# Reading an antibody interface, side chain by side chain

The target was an anti-anti-sigma factor from the bacterial candidate phyla.

Target sequence: MADTFQVTVRKEPNYAVLYTDGYINNTGGEKIAQECYKMLDEGIKNFILNLAKSPIVNSVGIAVLIELIERVREDGEKVIFCNCTPVISKTFKIMGLTQYAELYNDEKEAVAHIHS

Starting antibody Fv, with heavy (H:) and light (L:) chains each numbered sequentially: VH: EVKLHQSGAELVNPGASVKISCKAPGYLFLDYPTEWVKQRPGHGLEWIGEIQPYYGETNYNEKFKDKATFTADTSSNTAYMQLSSLTSDDSAVYYCAKDYILYWGQGTTVTVSS VL: DIELTQSPSSMYASLGERVTITCKASQDIKYFLNWFQQKPGKSPKTLIYHASNLMDGVPSRFSGSGSGQDYSLIISSLEFEDMGIYYCLQQYSDPFTFGGGTKLELK

The predicted pose of the binder on its target:
């Protein structure tokens, strides 16, 4: 099957929102990370990952996201998540991602957190 | 309690194929990969690969990509692993696992004979 | 591939003894380490996930610790039912890999 994983970006002065569509496995996680690293080099320091269209992840995908979160903590400020399904939220807890980053119900709440 | 039920023991001839099933609870089947693991004395435990039924995506350990084929049937919440071109090296206990290898099936013994 | 090296490969211990089993990874695996127990003729039973989280129904004498490349499973006071083989498993990078096992026998 063809790889259909997509990332769409909305840039703001102090943060960016990444809209993912597809399976967050190793490939999906790397595409997210590459977009964030590019924007870090451009001076954007805060990232919101909107997972409304990514209801499924795997262990390796989460490992890539944790590496991203740590890199952003070092070279920027933070990565946060919104619109996670119950499956994603459980998986992030089991795999320890919630120790690295916060989850918000929707994008509005995530943006509000960035401004606080 | 999570219960994964695997198909029964197989005694097969060299060169044949075998198909092992793994039935999971419906709430666990679609949203999580089914993992497959081989265990032999002297060779420890080896991850064969996984199938994610939601996307239909398979991921094989390179060592097993020409040996194993994964499929899934969402109507029966059952994943399958087919092993082809069997040799004595394929004699092992095969496990399925779910919820990121937290829950294990009871195992399926495959014996490749004369 | 990430190699997991368990130590010791086998050991004898007395009832009531504190037992420590180690698992060393060939690279940082960021707590993506599970411990499971297997008794003869039985399927594996997961004890610990994400390095230190105890599975429901597992006795509190079991615990896990570690970070980076170095992880440990601890049995605070050995019971007869704890005999068997203990394995670590990493799910940080595919292929997922297992330690070689530690056989725990009664002294």
């Amino acid at each position: 099957m063809a790889d259909t994983f997509q990332v769409t970006v909305r840039k703001e002065p102090n943060y960016a929102v990444l809209y993912t569509d597809g399976y967050i496995n190793n490939t999906g996680g790397e595409k997210i990370a590459q977009e964030c690293y590019k924007m870090l080099d451009e001076g954007i320091k805060n990232f919101i990952l909107n997972l409304a269209k990514s209801p499924i992840v795997n262990s390796v995908g989460i490992a890539v996201l944790i590496e991203l979160i740590e890199r952003v903590r070092e070279d920027g400020e933070k990565v946060i998540f919104c619109n996670c399904t119950p499956v994603i939220s459980k998986t992030f807890k089991i795999m320890g991602l919630t120790q690295y980053a916060e989850l918000y119900n929707d994008e509005k709440e995530a943006v509000a957190h960035i401004h606080s | 309690e999570v219960k994964l039920h695997q198909s029964g023991a197989e005694l097969v001839n060299p060169g044949a194929s075998v198909k092992i099933s793994c039935k999971a609870p419906g709430y666990l089947f679609l949203d999580y990969p089914t993992e497959w693991v081989k265990q032999r004395p002297g060779h420890g435990l080896e991850w064969i690969g996984e199938i994610q039924p939601y996307y239909g995506e398979t991921n094989y350990n390179e060592k097993f990509k020409d040996k194993a084929t994964f499929t899934a049937d969402t109507s029966s919440n059952t994943a399958y692993m087919q092993l082809s071109s069997l040799t004595s090296d394929d004699s092992a206990v095969y496990y399925c696992a779910k919820d990121y290898i937290l829950y294990w099936g009871q195992g399926t013994t495959v014996t490749v004979s004369s | 591939d990430i190699e997991l090296t368990q130590s010791p490969s086998s050991m004898y211990a007395s009832l009531g003894e504190r037992v420590t089993i180690t698992c060393k990874a060939s690279q940082d695996i960021k707590y993506f380490l599970n411990w499971f127990q297997q008794k003869p003729g039985k399927s594996p039973k997961t004890l610990i996930y994400h390095a230190s989280n105890l599975m429901d129904g597992v006795p509190s004498r079991f615990s896990g610790s570690g970070s980076g490349q170095d992880y440990s499973l601890i049995i605070s006071s050995l019971e007869f039912e704890d005999m068997g083989i203990y394995y670590c498993l990493q799910q940080y990078s595919d292929p997922f890999t297992f330690g070689g096992g530690t056989k725990l026998e009664l002294k």

Nobody measured binding here; every structure and outcome was a computed prediction.

## 1. L:p.Lys30Arg

We began in CDR-L1, where L:Lys30 formed a salt bridge with the target's Glu70, and the substitution offered arginine instead. This candidate ranked far lower than the starting design, which remained our template, the design to beat.

No reliable pose emerged, so we had no new contacts to inspect. Since the positive charge was preserved, the trouble may have been arginine's longer reach and broader tip.

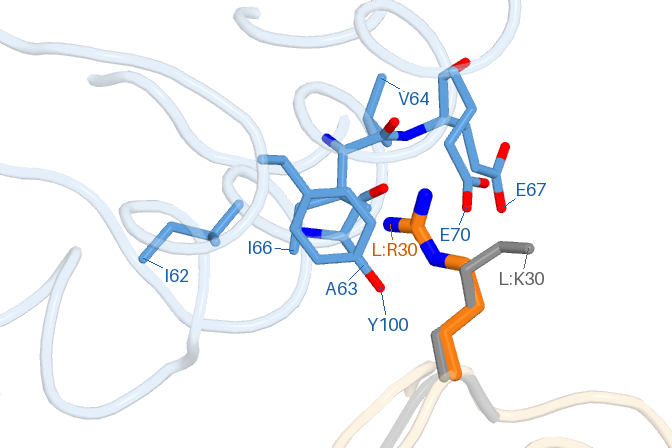
L:p.Lys30Arg is laid onto the template's pose, with the old side chain gray, the new one orange, and target residues, including Ile66, Glu67 and Glu70, blue. The close-ups each come from a single predicted structure, whose polar contacts are dashed; the discussion ignores those that don't recur across predictions.

## 2. L:p.Phe32Leu

Two residues along, leucine replaced L:Phe32, whose ring lay against a hydrophobic patch formed by the target's Ile62, Ala63, Ile66 and Met95. The candidate was predicted to bind much worse.

The antibody could not be placed with confidence. Leucine is hydrophobic too, so the patch plausibly needed the size and flat face of a ring as well.

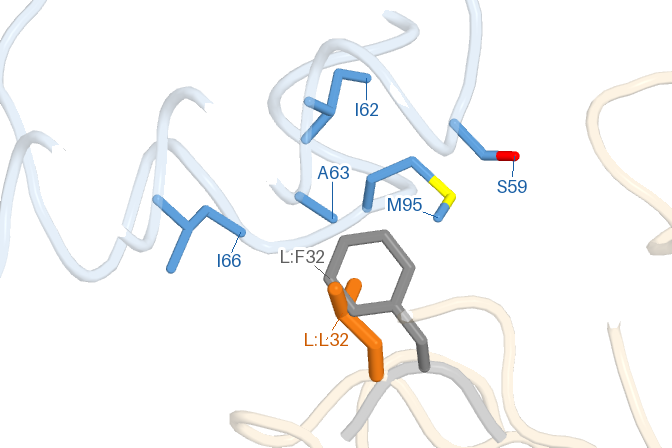
L:p.Phe32Leu is shown with target residues Ile62, Ala63, Ile66 and Met95.

## 3. H:p.Tyr55Arg

Over in CDR-H2, H:Tyr55 rested on the target's Gly22, Tyr23 and Ile56. With arginine there, the design underperformed badly in silico.

Its pose was too uncertain to read. A flexible, charged chain was probably a poor substitute for a ring against these uncharged loop residues.

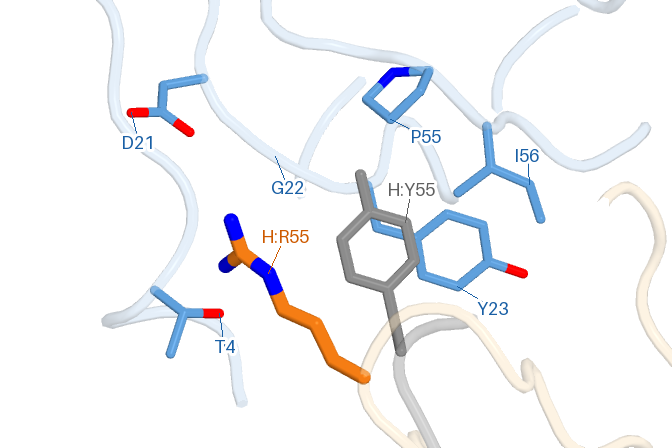
H:p.Tyr55Arg appears beside target residues Asp21, Gly22, Tyr23 and Ile56.

## 4. L:p.Phe32Tyr

Back at L:Phe32, tyrosine kept the ring that covered the target's Ile62, Ala63, Ile66 and Met95, and added a hydroxyl. What did one oxygen do? The candidate ranked far below the template.

Again there was no dependable complex. The likely cost was crowding, or burial of a polar group without a partner. Taken with leucine, this suggested a site closely fitted to phenylalanine.

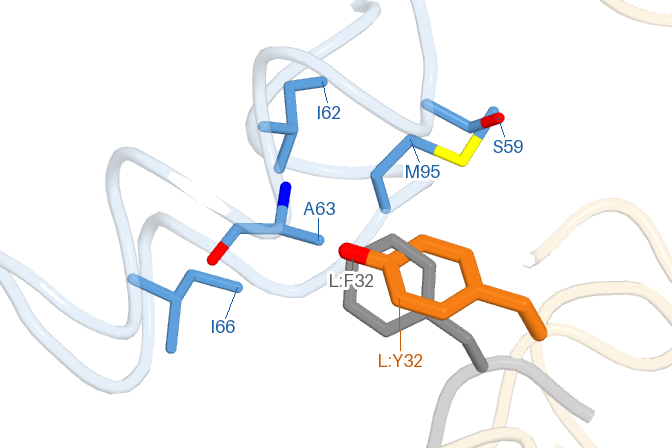
L:p.Phe32Tyr is drawn among target residues Ser59, Ile62, Ala63, Ile66 and Met95.

## 5. H:p.Gln52Leu

Next, leucine replaced H:Gln52, a CDR-H2 residue leaning on the target's Tyr23 and Ile56. The prediction was for worse binding.

Leucine touched the same two residues, and L:Phe32 even picked up the target's Ser59, so the contacts did not explain the drop. Perhaps glutamine's amide suited a partly wet location better.

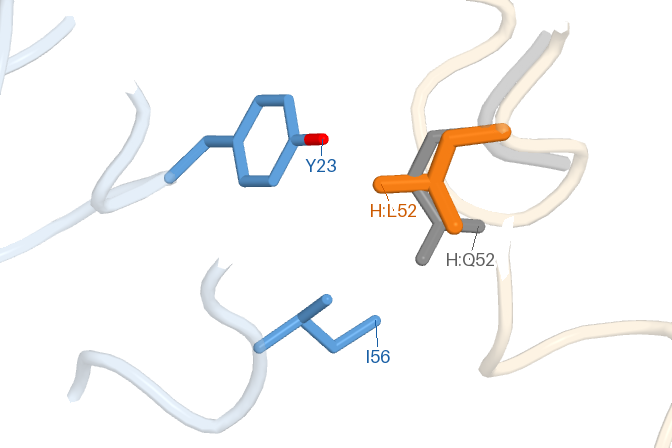
H:p.Gln52Leu is shown with target residues Tyr23 and Ile56.

## 6. H:p.Tyr55Trp and L:p.Ser93Thr

Here two substitutions arrived together. Tryptophan replaced H:Tyr55 against the target's Gly22, Tyr23 and Ile56, while threonine replaced L:Ser93, which only grazed the target's Val60 from CDR-L3. The pair underperformed the template in silico.

Tryptophan kept the old contacts and added the target's Pro55; threonine stayed marginal. The larger ring may have fitted awkwardly, but we could not assign the loss to either change. Touching more of the target was no guarantee of improvement.

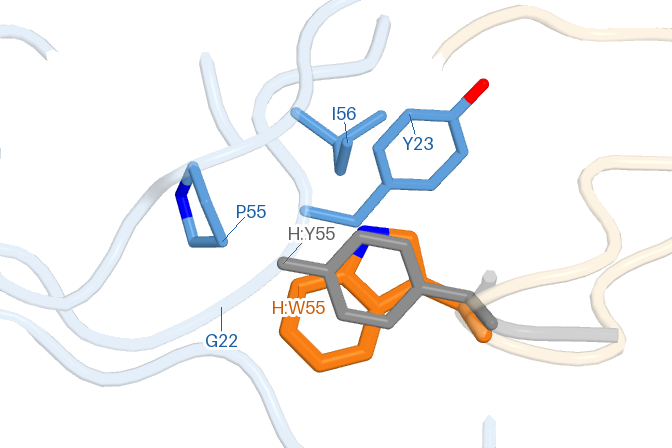
H:p.Tyr55Trp appears with target residues Gly22, Tyr23, Pro55 and Ile56.

## 7. L:p.Tyr92Asn

In CDR-L3, L:Tyr92 did two jobs, covering the target's Ala63 and hydrogen bonding to its Glu67. Asparagine took its place, and the design ranked much lower.

The short amide merely brushed the target's Val60 and Ala63. Elsewhere, H:Glu50 lost its hydrogen bond to the target's Asn58, and L:Lys30 its salt bridge to Glu70. The ring had apparently helped seat the wider interface.

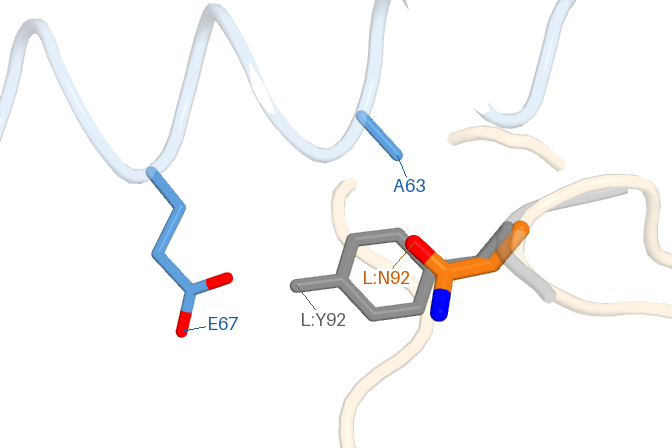
L:p.Tyr92Asn is drawn beside target residues Ala63 and Glu67.

## 8. H:p.Tyr100Phe

That brought us to CDR-H3. H:Tyr100 hydrogen bonded to the backbone of the target's Val57 and nestled against its Asn58, Thr91 and Met95. Phenylalanine removed the hydroxyl. This candidate was predicted to bind better, and it became the template.

The hydrogen bond was gone, but the ring kept its other partners and gained the target's Ser59. A buried hydroxyl has to repay the cost of leaving water, and this one may not have done so.

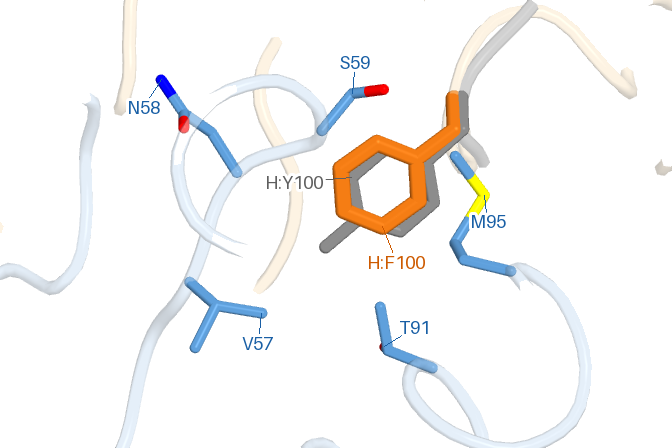
H:p.Tyr100Phe is shown among target residues Val57, Asn58, Ser59, Thr91 and Met95.

## 9. H:p.Leu30Asn

H:Leu30, in CDR-H1, had no persistent contact with the target. Changed to asparagine, it gave a candidate that ranked about level with the template, and the substitution was not kept.

Asparagine did not engage the target either, which was presumably why such a different chemistry mattered so little.

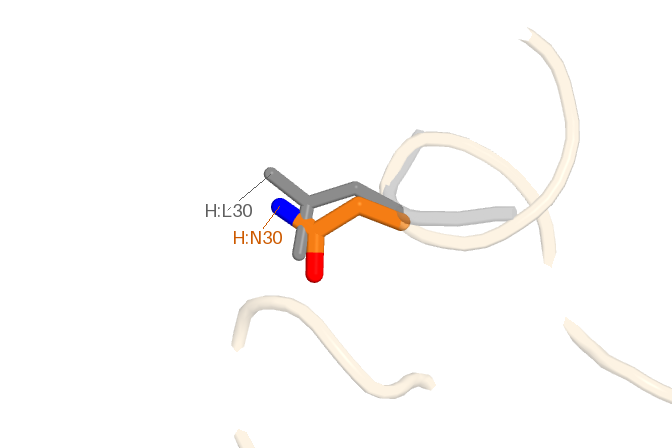
H:p.Leu30Asn is shown with no target residue near enough to draw.

## 10. H:p.Tyr54Ile

In CDR-H2, isoleucine replaced H:Tyr54, whose ring spanned the target's Pro55 and Ile56. The result ranked lower than the template.

Isoleucine held on to Ile56 but lost Pro55, and H:Asp31 also slipped away from Ile56. A shorter, branched side chain seemed unable to cover both loop residues.

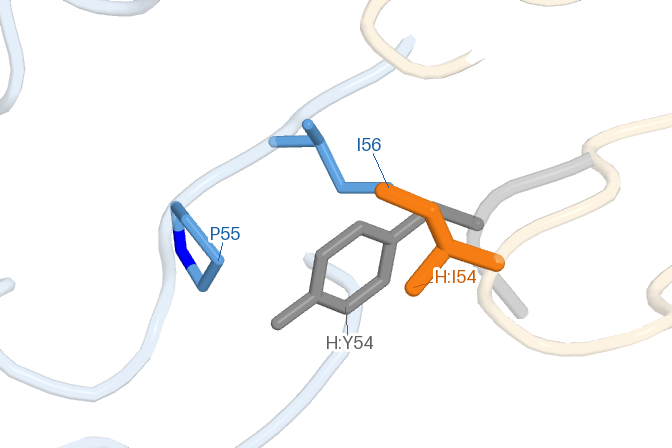
H:p.Tyr54Ile appears beside target residues Pro55 and Ile56.

## 11. L:p.Gln91Ala

L:Gln91, in CDR-L3, hydrogen bonded to the target's Ser59 through its own backbone. Alanine kept that backbone and trimmed the side chain. Predicted binding was far worse.

We had no trustworthy pose to explain why. One possibility was that the glutamine side chain supported the loop's shape, holding the backbone where the target could reach it.

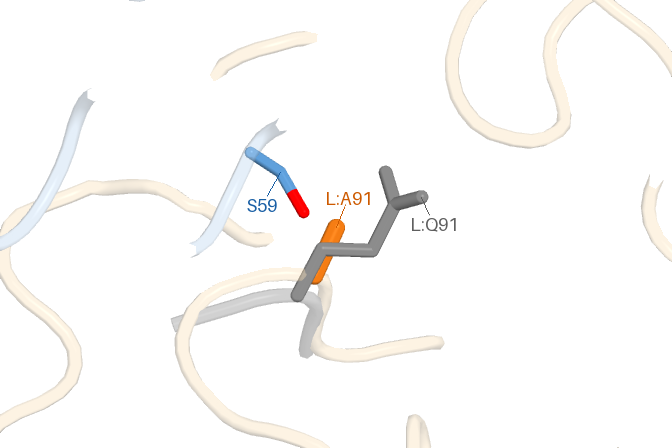
L:p.Gln91Ala is drawn with target residue Ser59.

## 12. H:p.Tyr55Phe

We returned to H:Tyr55, still lying on the target's Gly22, Tyr23 and Ile56. How did this tyrosine fare without its hydroxyl? In silico, the phenylalanine version underperformed.

It retained those partners and added the target's Pro55, while H:Asp31 lost touch with Ile56. That offered no clear explanation. The hydroxyl may have favored a water-facing edge, and the lesson from H:Tyr100 evidently did not transfer.

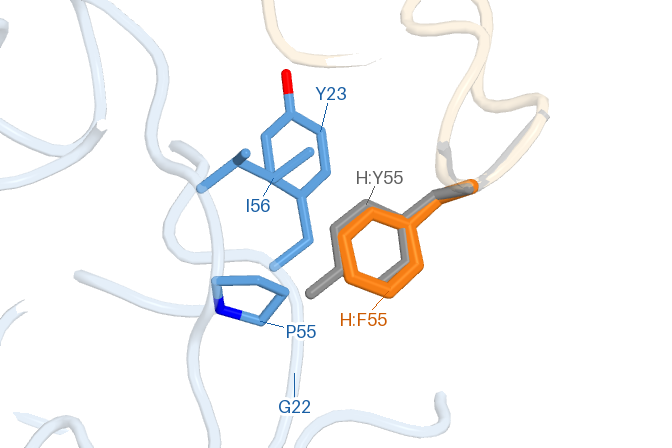
H:p.Tyr55Phe is shown against target residues Gly22, Tyr23, Pro55 and Ile56.

## 13. L:p.Asp94Phe

In the current template, L:Asp94 of CDR-L3 made only glancing contact with the target's Val60. Phenylalanine went in, and the candidate outperformed the template in silico. We carried it forward, now with both H:Phe100 and L:Phe94.

The new ring settled onto Val60. Meanwhile, the target's Ser59 traded contact with H:Phe100 for L:Phe32, and its Ile56 lost H:Asp31, so that last contact looked dispensable. The gain most likely came from giving a nonpolar valine a nonpolar neighbor in place of a charge.

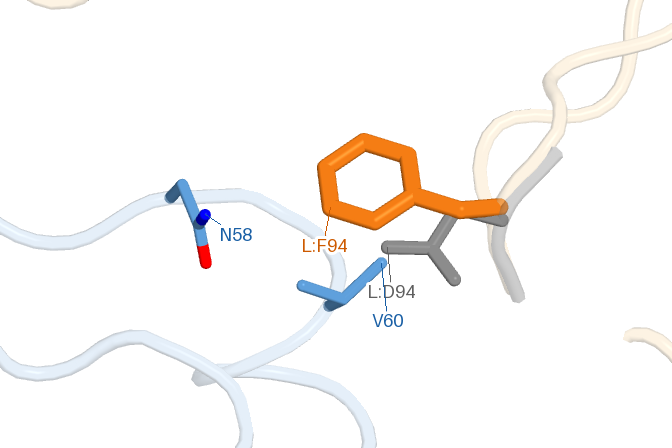
L:p.Asp94Phe appears with target residues Asn58 and Val60.

## 14. H:p.Tyr55Ile

Isoleucine was then tried in place of H:Tyr55, over the target's Gly22, Tyr23 and Ile56. This design ranked far lower.

Isoleucine reached Tyr23 and Ile56 but missed Gly22, and the target's Ser59 switched back from L:Phe32 to H:Phe100. Other rings had hurt here, but arginine and isoleucine hurt more. A flat face, able to lie close against glycine, was probably important, with tyrosine the best fit of those tried.

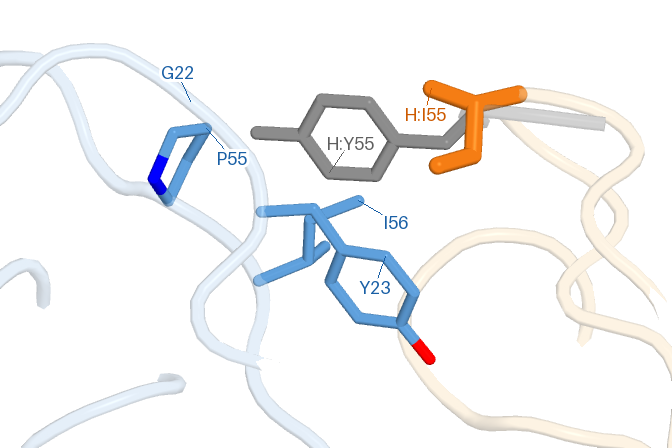
H:p.Tyr55Ile is drawn with target residues Gly22, Tyr23, Pro55 and Ile56.

## 15. L:p.Phe32Tyr and L:p.His50Leu

Tyrosine again replaced L:Phe32, which now touched the target's Ser59, Ile62, Ala63, Ile66 and Met95. Alongside it, leucine replaced L:His50 of CDR-L2, which lay against the target's Met95 and Gly96 and hydrogen bonded to the Met95 backbone. The combination was predicted to bind much worse.

No convincing pose was found. Leucine's side chain could not have made that hydrogen bond, but the tyrosine alone had been very damaging earlier, so leucine's own effect stayed unknown.

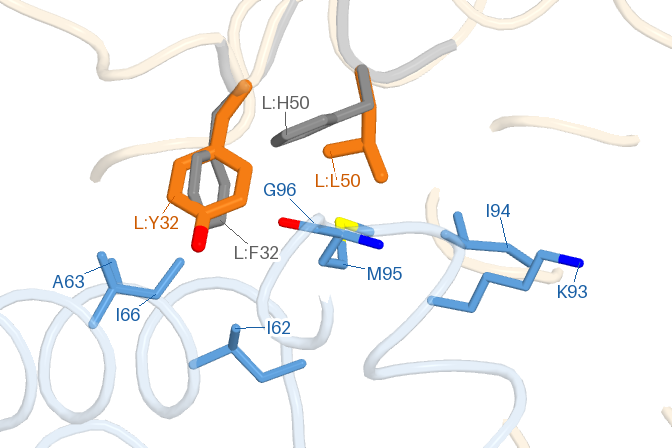
L:p.Phe32Tyr and L:p.His50Leu are laid onto the template's pose, near target residues Ile62, Ile66, Met95 and Gly96.

## 16. H:p.Asp99Gln and L:p.Tyr92Phe

Glutamine replaced H:Asp99, the CDR-H3 residue in a salt bridge with the target's Lys90. Phenylalanine replaced L:Tyr92, which in this template covered the target's Ala63 but no longer bonded to Glu67. Together they ranked higher, and both were kept.

H:Gln99 gave up the salt bridge and lay against the target's Ile94, while L:Phe92 stayed on Ala63. Exposed salt bridges often contribute little, and the hydroxyl may have been idle, so either change could have supplied the gain. Unlike the earlier asparagine, phenylalanine preserved the ring.

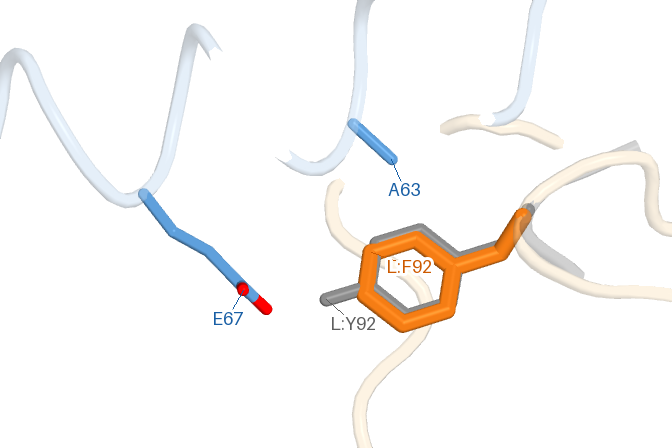
L:p.Tyr92Phe is shown beside target residues Ala63 and Glu67.

## What the predictions favored

The best design combined H:p.Asp99Gln, H:p.Tyr100Phe, L:p.Tyr92Phe and L:p.Asp94Phe. It ranked far higher than the start, with a confidently modelled interface.

Final sequence: VH: EVKLHQSGAELVNPGASVKISCKAPGYLFLDYPTEWVKQRPGHGLEWIGEIQPYYGETNYNEKFKDKATFTADTSSNTAYMQLSSLTSDDSAVYYCAKQFILYWGQGTTVTVSS VL: DIELTQSPSSMYASLGERVTITCKASQDIKYFLNWFQQKPGKSPKTLIYHASNLMDGVPSRFSGSGSGQDYSLIISSLEFEDMGIYYCLQQFSFPFTFGGGTKLELK

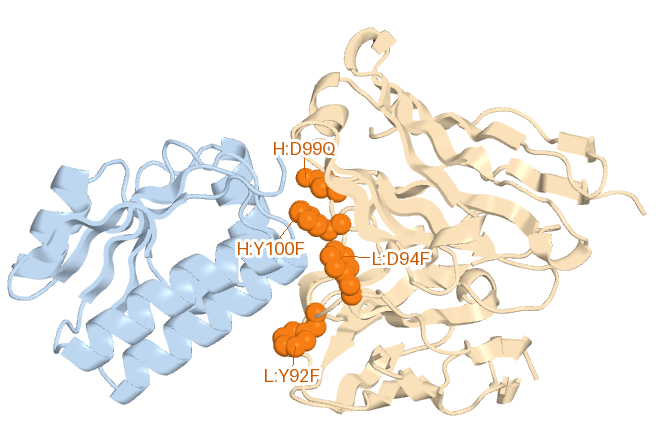
The whole final complex has the target in pale blue and the binder in pale orange, with side chains that differ from the start as orange spheres.

So what did this target want? Above all, the predictions favored aromatic rings on its helical surfaces: L:Phe32 over Ile62, Ala63, Ile66 and Met95, H:Phe100 against Thr91 and Met95, L:Phe92 on Ala63, and L:Phe94 on Val60. On the target's loops around Tyr23 and Ile56, they preferred H:Tyr54, H:Tyr55 and H:Gln52 to every replacement tried.

Around those rings, the favored design kept selected polar partners: L:Lys30 for the target's Glu70, L:Gln91 for its Ser59, and L:His50 for its Met95 backbone, though the histidine was never tested alone. A neutral H:Gln99 was accommodated without the salt bridge to the target's Lys90.

The predictions argued against trading contact rings for aliphatic or polar chains, trimming L:Gln91, and assuming that a conservative substitution was safe. Arginine for L:Lys30 and a hydroxyl on L:Phe32 were both very costly. Even the choice of ring was local, with phenylalanine favored beside the target's Met95 and tyrosine beside its Gly22 and Tyr23.